Reshaping a minibinder against TagF

How does a small protein grip a surface that is part grease and part charge? The site on TagF, a type VI secretion system-associated protein from an uncultured Ruegeria species, posed that problem. It was mostly helical, with leucine and alanine set among threonine, glutamine and arginine. A partner had to cover the hydrocarbon while compensating polar groups for any water they gave up.

The target sequence: MATGFFGKLPASGDFVARGLGPRIRPQLDRWLTLHLAQPARYPELWPETGLHALIEGPQLKLALIILPSHDAAGRHFPLAACCPVIAADQTGIEDWATILRPALHQAQTGALDPDALFATLRPIAPPAETADPLAPPVVWAKDAPAAPEVYLAHLFG

The starting binder, 86 residues long: MEREEAKEEIKRLVREIGQEVTEETEEAIDFYLEFLLLNASKEGDKEAVLENIEELIKGGMAGYKIIKFKDQEELDKFIDILRKVR

A model of the two together, with the target as the first chain:
């Protein structure tokens, strides 16, 4: 499975998606909207790392690294890289996110358009498989993963 | 107004603007109510959350079976119902 993405970036005037199956995109869109569309209006409150997550997907779990973003019109919405995984833990997702984050930051500043971002992300190896995986849904920045409603209320509330 | 009462008012509005209330319509209503209740309690500013909902509707968020409002008057009626939810 390869890393794709969904969200907004300054180089585009609307939502963009690359490398996501047709069933993944709508589920990811709904999850990001519900939990992070409002916080994305306040990018200064986000951790510098962005947010890591593991959520349920249509067939596999979805590892995410998420930054606050906006489109060319300045409308706020996150930018999330997404990789389907069988079994991932905190370390595996964080290591994967560390490799992706420079390209996501370039896209966030407008330096990469959607095709360039996807070309950069596509060859990056997925999170390492583990015998002791996290149970979705969880979100975290640097500390221990927790349920989204708990973690995000603490962080943004 | 309680969530269930608000859901029934929104269903009436959907019928008034000429749309069928389907399972997908009800899912959309549930989504907007859940979004409002989750984010308003976190933000403490219901009007900012309502502005975000309006932006999401106008921007074609999610790309799914979102209730289709033909003009600002219909959208305002929807937002007014949401404003009453507690």
């Amino acid at each position: 499975m390869a890393t794709g993405f969904f969200g907004k970036l300054p180089a585009s005037g609307d939502f963009v998606a690359r490398g996501l199956g047709p069933r993944i995109r709508p589920q990811l869109d709904r999850w990001l909207t519900l939990h992070l569309a409002q916080p994305a209006r306040y990018p200064e409150l986000w951790p510098e790392t962005g947010l890591h997550a593991l959520i349920e997907g249509p067939q596999l779990k979805l590892a995410l690294i998420i930054l606050p973003s906006h489109d060319a019109a300045g409308r706020h919405f996150p930018l999330a890289a997404c990789c389907p995984v069988i079994a991932a833990d905190q370390t595996g997702i964080e290591d994967w996110a560390t490799i992706l984050r420079p390209a996501l930051h370039q896209a966030q500043t407008g330096a990469l358009d959607p095709d360039a971002l996807f070309a950069t992300l596509r060859p990056i190896a997925p999170p390492a498989e583990t015998a002791d995986p996290l149970a979705p849904p969880v979100v975290w920045a640097k500390d221990a993963p927790a349920a989204p409603e708990v973690y995000l209320a603490h962080l943004f509330g | 107004m309680e969530r269930e009462e608000a859901k029934e008012e929104i269903k009436r509005l959907v019928r008034e603007i000429g749309q069928e209330v389907t399972e997908e319509t009800e899912e959309a209503i549930d989504f907007y109510l859940e979004f409002l209740l989750l984010n308003a309690s976190k933000e403490g500013d219901k009007e900012a959350v309502l502005e975000n909902i309006e932006e999401l509707i106008k921007g074609g968020m999610a790309g799914y079976k979102i209730i289709k409002f033909k003009d600002q008057e219909e959208l305002d009626k929807f937002i007014d119902i949401l404003r009453k939810v507690r």

All structures and changes in binding described here were computed, and none was confirmed by experiment.

At the outset, the binder's helix 2 gathered Phe31, Glu34, Phe35 and Leu38 around target Leu34, while its Asn39 hydrogen-bonded to that leucine's backbone. From helix 3, Val49 and Asn52 met target Gln38, Glu51 and Glu55 paired with target Arg41, and Leu56 lay against target Thr33. Each variant was built on the best design so far, the baseline, and compared with it.

1. Lys42Glu, Val49Gly and Glu55Tyr together were predicted to render the binder far less potent than the baseline. Lys42 had grazed target Gly157, Val49 had rested on target Gln38, and Glu55 had formed a salt bridge with target Arg41. The variant could not be placed reliably on the target. Charge reversal, a flexible glycine in helix 3 and the missing acid were all plausible causes, and the baseline stayed.

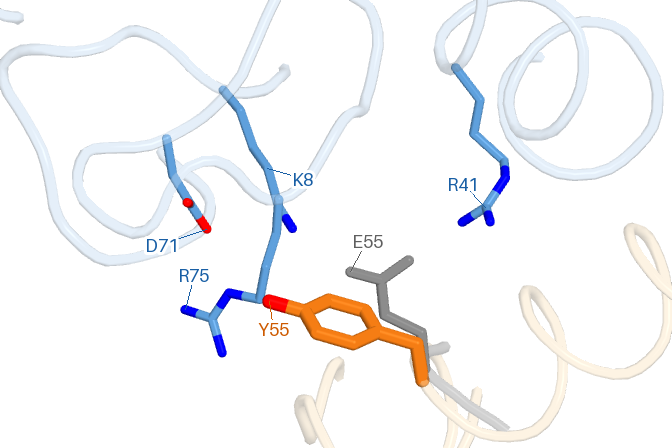
Glu55Tyr is overlaid on the earlier pose, with the old side chain gray, the new one orange, and target residues including Arg41 and Arg75 blue. These views use one predicted model apiece and draw its polar contacts as dashes; the text counts only contacts that most of the models share.

2. Note that Asn39Asp, Lys42Gln, Glu43Gln and Ala62His were expected to weaken the complex greatly. No dependable binding geometry emerged, and the set was dropped. Binder Glu43 and Ala62 had lacked steady contacts and Lys42 was marginal, so suspicion fell on Asn39. Its amide could donate a hydrogen bond to the backbone of target Leu34, as aspartate could not, but that mutation was never tested alone.

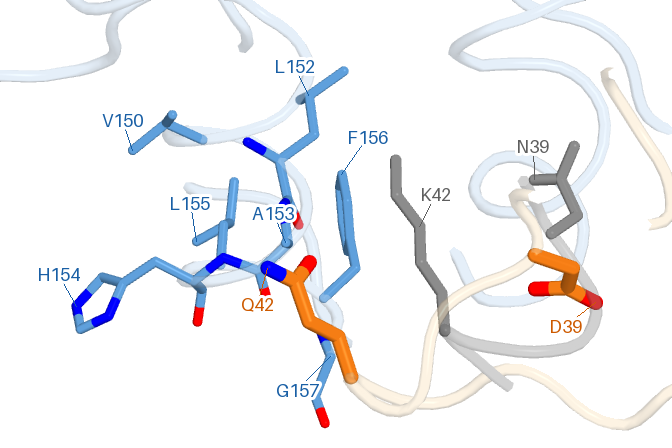
Lys42Gln and Asn39Asp are overlaid on the earlier pose, with target residues including Leu152, Ala153, Phe156 and Gly157.

3. Next came Phe31Asp, Val49Thr, Glu51Asp and Gly63His, and the predicted call was sharply reduced binding. Phe31 had covered target Arg30, Thr33 and Leu34, while Val49 and Glu51 had met target Gln38 and Arg41, respectively. Gly63, in a binder loop, had no regular partner. Trading an aromatic ring for a small acid seemed the likeliest cost, though without a trustworthy complex the blame remained open. None was kept.

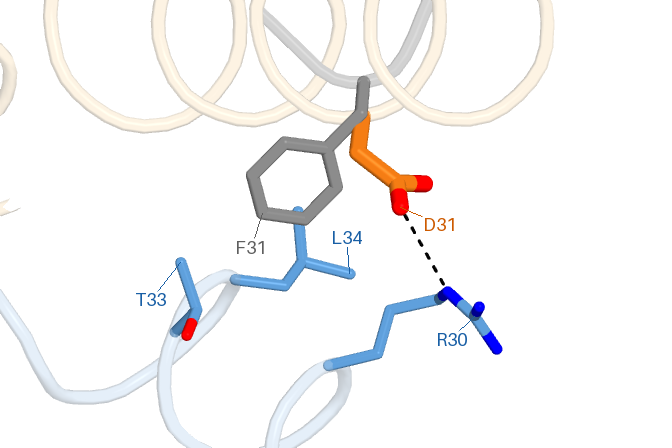
Phe31Asp is shown with target Arg30, Thr33 and Leu34.

4. With Glu34Pro engineered in, the target was predicted to find the binder a far looser partner. The glutamate had leaned on target Leu34, whereas the proline variant found no convincing placement and was discarded. Proline lacks the backbone hydrogen that a helix uses, so it probably distorted helix 2 amid its contact residues.

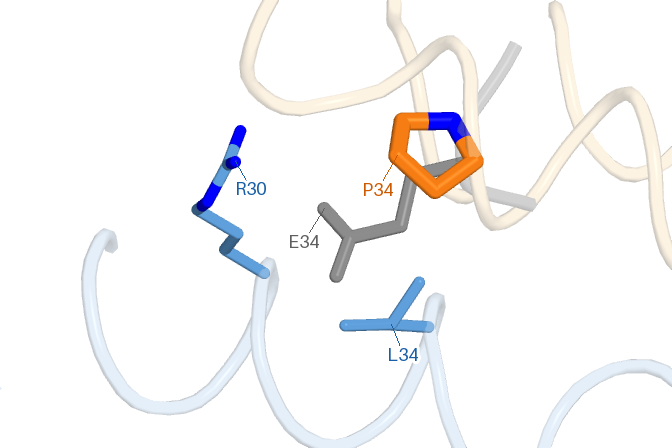
Glu34Pro is overlaid on the earlier pose beside target Arg30 and Leu34.

5. Basically, Lys42Arg pushed predicted binding strongly upward. Where lysine had only brushed target Gly157, arginine hydrogen-bonded to the backbone of target His35 and lay against target Leu152 and Ala153. Binder Glu43 also gained a hydrogen bond to target Tyr42. Arginine's flat guanidinium group can donate hydrogen bonds at its edges while packing with its face, which probably suited this mixed surface. This variant became the baseline.

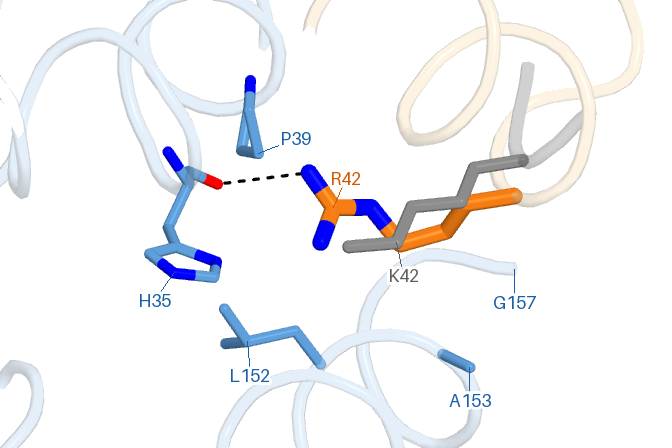
Lys42Arg is shown with target His35, Pro39, Leu152, Ala153 and Gly157.

6. Phe31Leu, by prediction, rendered the binder much less potent than the new baseline. The ring had spanned target Arg30, Thr33 and Leu34, but leucine merely skimmed Arg30 and Leu34, and binder Arg42 lost its contact with target Ala153. Fresh packing elsewhere, on target Ala37, Arg75 and Phe77, did not compensate. Hydrophobicity alone was apparently insufficient without the ring's breadth, so phenylalanine stayed.

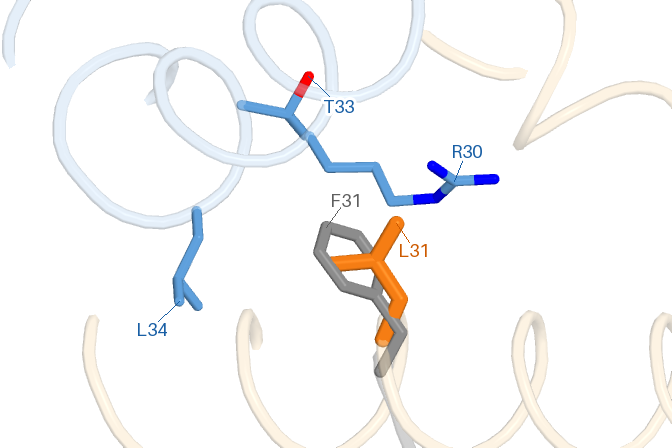
Phe31Leu is shown with target Arg30, Thr33 and Leu34.

7. Glu43Leu was expected to weaken the complex. In the baseline, this helix 2 glutamate both touched and hydrogen-bonded to target Gln38 and Tyr42. Leucine retained only the packing against Gln38, and binder Asn52 lost its bond to the backbone of target Ala37. The position seemed to need a hydrogen-bonding tip, and glutamate was retained.

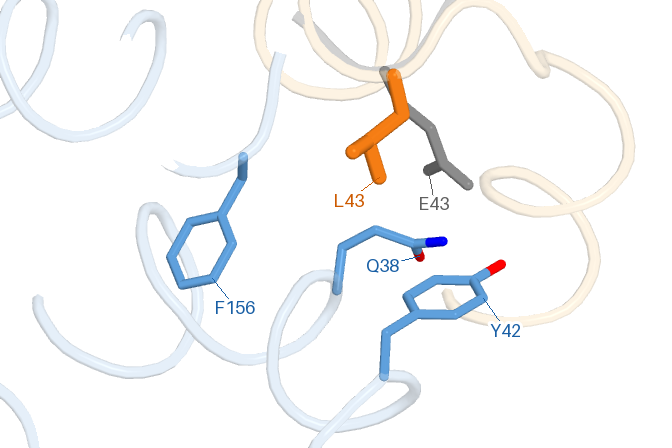
Glu43Leu is shown with target Gln38, Tyr42 and Phe156.

8. For Leu56Gln, the predicted call was reduced binding. By now this helix 3 leucine made only glancing contact with target Thr33, and glutamine touched target Thr33 and Ala37 just as lightly. The contacts did not explain the loss, and the baseline stood.

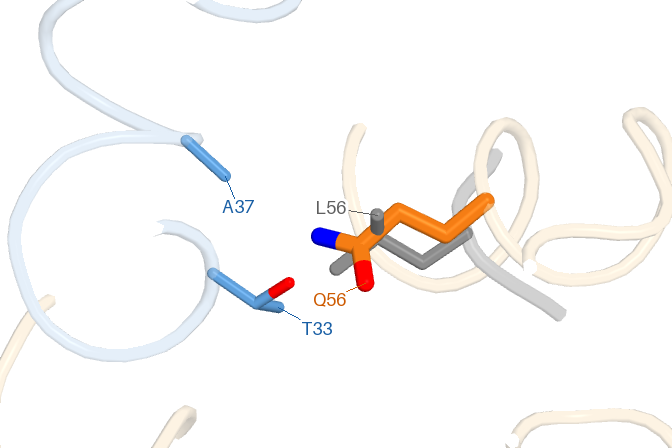
Leu56Gln is shown with target Thr33 and Ala37.

9. Given Leu38Met, Glu55Phe and Leu56Val, the target was expected to find the binder a much looser partner. The mutations altered the side chain against target Leu34, removed an acid paired with target Arg41, and put a poorer helix former near target Thr33. Any of these could have mattered, but the modelled complex was too uncertain to say, and all were set aside.

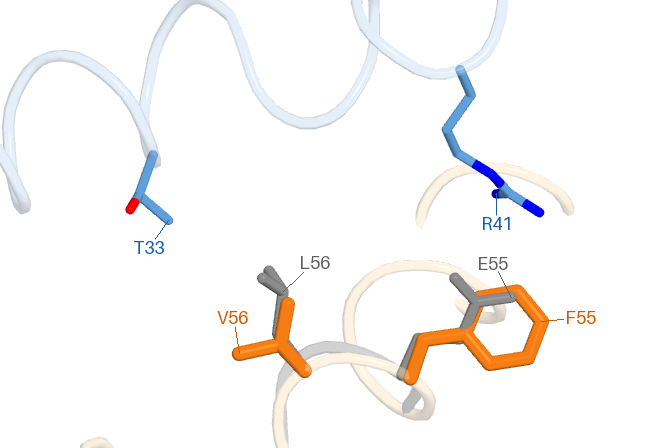
Leu56Val and Glu55Phe are overlaid on the earlier pose beside target Thr33 and Arg41.

10. Leu38Lys pushed computed binding steeply downward. Lysine still lay against target Leu34, but its neighbours suffered. Binder Phe35 lost its packing on that leucine, binder Asn39 lost its bond to the leucine's backbone, and binder Arg42 slipped off target Leu152. A charge in this nonpolar cluster probably disturbed the seating of helix 2, so Leu38 remained.

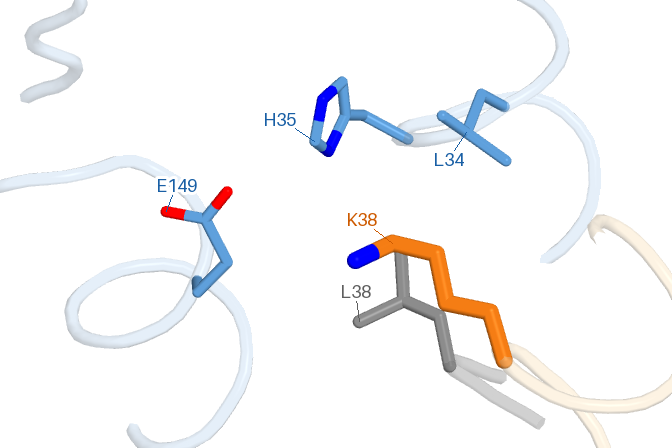
Leu38Lys is shown with target Leu34, His35 and Glu149.

11. Note that Ala48Pro, Glu51Asp and Ala62Thr were expected to strengthen the complex. Ala48 had only skirted target Gln38, Arg41 and Tyr42, whereas the Pro48 backbone hydrogen-bonded to Gln38. In the loop, Thr62 bonded to target Asp29 where alanine had no lasting contact, and binder Tyr64 gained a hydrogen bond to target Arg30. The shorter Asp51 gave up the salt bridge to target Arg41. The new bonds may have outweighed that loss, though no single mutation could be credited. All three entered the baseline.

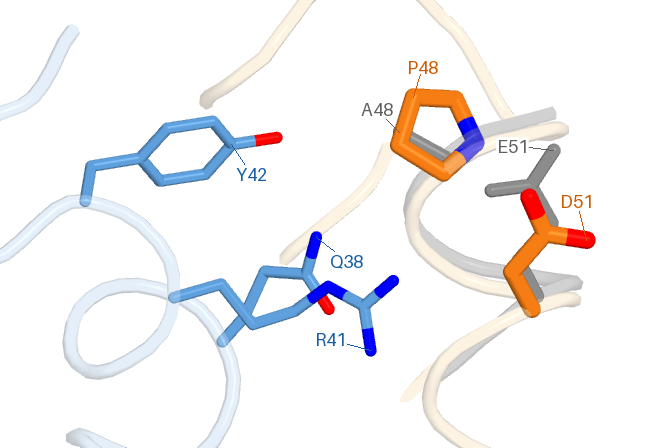
Ala48Pro and Glu51Asp are shown with target Gln38, Arg41 and Tyr42.

12. Glu55Asp, Leu56Gln, Lys65Arg and Ile66Pro were predicted to render the binder more potent than that baseline. Asp55 kept the salt bridge to target Arg41 but lost glutamate's packing on target Arg75. Gln56, like the leucine before it, scarcely reached the target, and binder loop positions 65 and 66 had no steady partners before or after. Binder Tyr64 even lost its hold on target Arg30. These contacts left the gain unexplained. All four were carried forward, including Leu56Gln, which had been unfavorable alone in an earlier background.

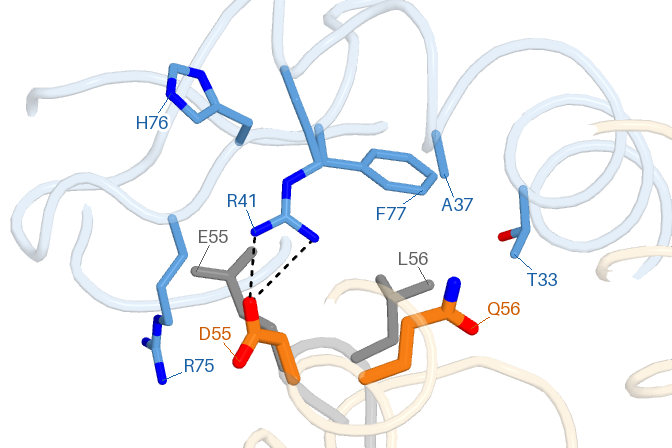
Glu55Asp and Leu56Gln are shown with target residues including Thr33, Ala37, Arg41 and Arg75.

13. For Asn52Trp, the predicted call was greatly reduced binding. This helix 3 asparagine had hydrogen-bonded to target Gln38 and the backbone of target Ala37 while resting against target Arg41. A bulky indole probably could neither fit that space nor reproduce the amide's bonds. No credible bound arrangement appeared, and asparagine stayed.

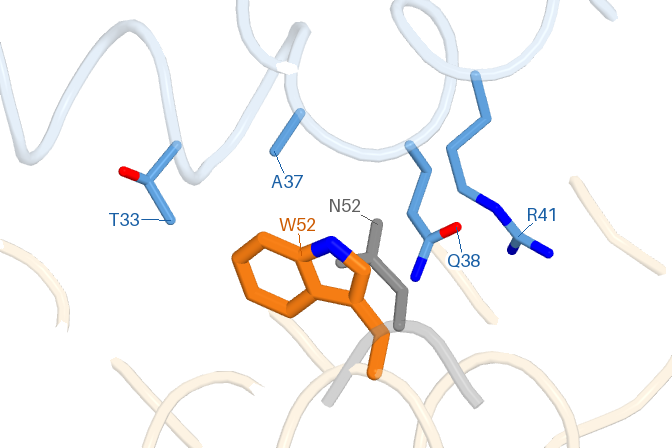
Asn52Trp is shown with target Thr33, Ala37, Gln38 and Arg41.

14. With Leu38Pro built in, the target was predicted to find the binder a far looser partner. Leucine had nestled against target Leu34, and its replacement left the binding geometry unresolved. As at binder position 34, proline probably disrupted helix 2, here also removing a well-placed nonpolar side chain. The baseline was unchanged.

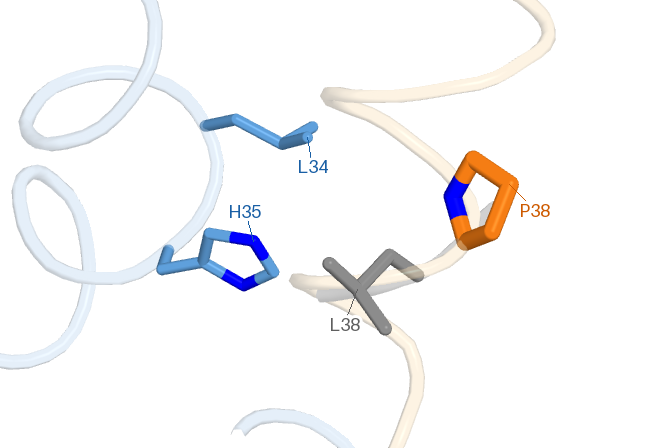
Leu38Pro is overlaid on the earlier pose beside target Leu34 and His35.

15. Put simply, Val49Lys pushed predicted binding far downward. Valine had sat against target Gln38, while the lysine variant yielded no reliable complex and was dropped. A long, charged chain may have been a poor substitute for a compact nonpolar one. The glycine and threonine variants fit that reading, although both carried other mutations.

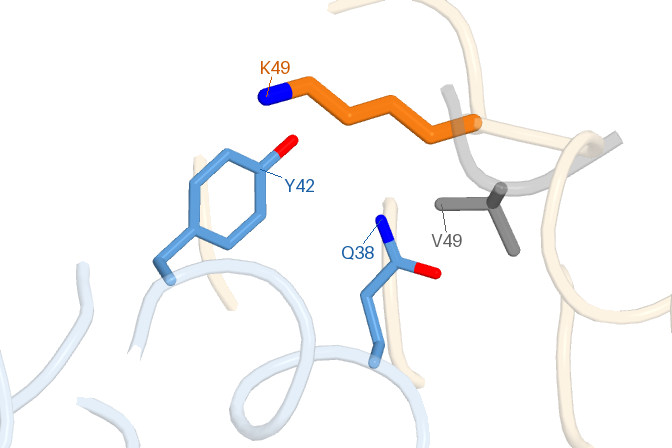
Val49Lys is overlaid on the earlier pose beside target Gln38 and Tyr42.

The best design overall was variant 12: MEREEAKEEIKRLVREIGQEVTEETEEAIDFYLEFLLLNASREGDKEPVLDNIEDQIKGGMTGYRPIKFKDQEELDKFIDILRKVR

It carried Lys42Arg, Ala48Pro, Glu51Asp, Glu55Asp, Leu56Gln, Ala62Thr, Lys65Arg and Ile66Pro, and was predicted to bind far better than the start, with a confidently modelled interface. The hydrogen bonds from Pro48 and Thr62 were not among its main contacts. Its loop met target Asp29 through the Gly63 backbone and target Thr33 through Tyr64.

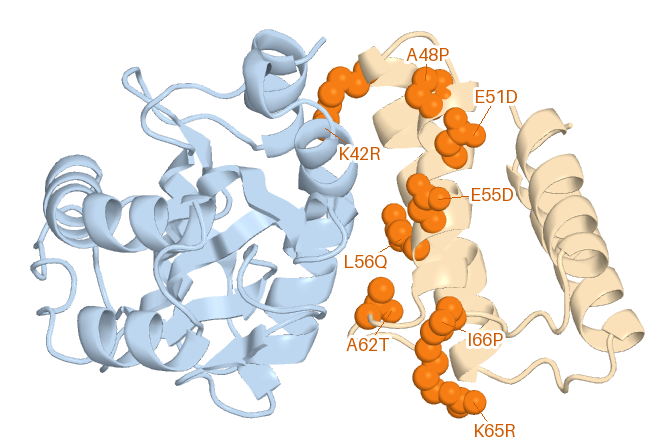
The whole final complex is shown with the target pale blue, the binder pale orange, and side chains that differ from the start as orange spheres.

So what did this target want? On the binder's helix 2, the predictions favored a nonpolar cover for target Thr33 and Leu34, with an aromatic ring at 31 and leucine at 38, alongside Glu34 and the never-mutated Phe35. Beside that cover they favored hydrogen-bonding side chains: Asn39, Glu43 and especially Arg42, the only mutation shown to help by itself. On helix 3, they favored compact Val49 and the small amide of Asn52 against target Gln38, plus an acid at 55 facing target Arg41. The salt bridge from position 51 appeared dispensable, at least in company with other mutations.

The predictions argued against a smaller side chain at binder position 31, lysine at 38 or 49, leucine at 43 and bulk at 52. They also argued against proline within the contact stretch of helix 2, although favored variants accommodated it at 48 and 66.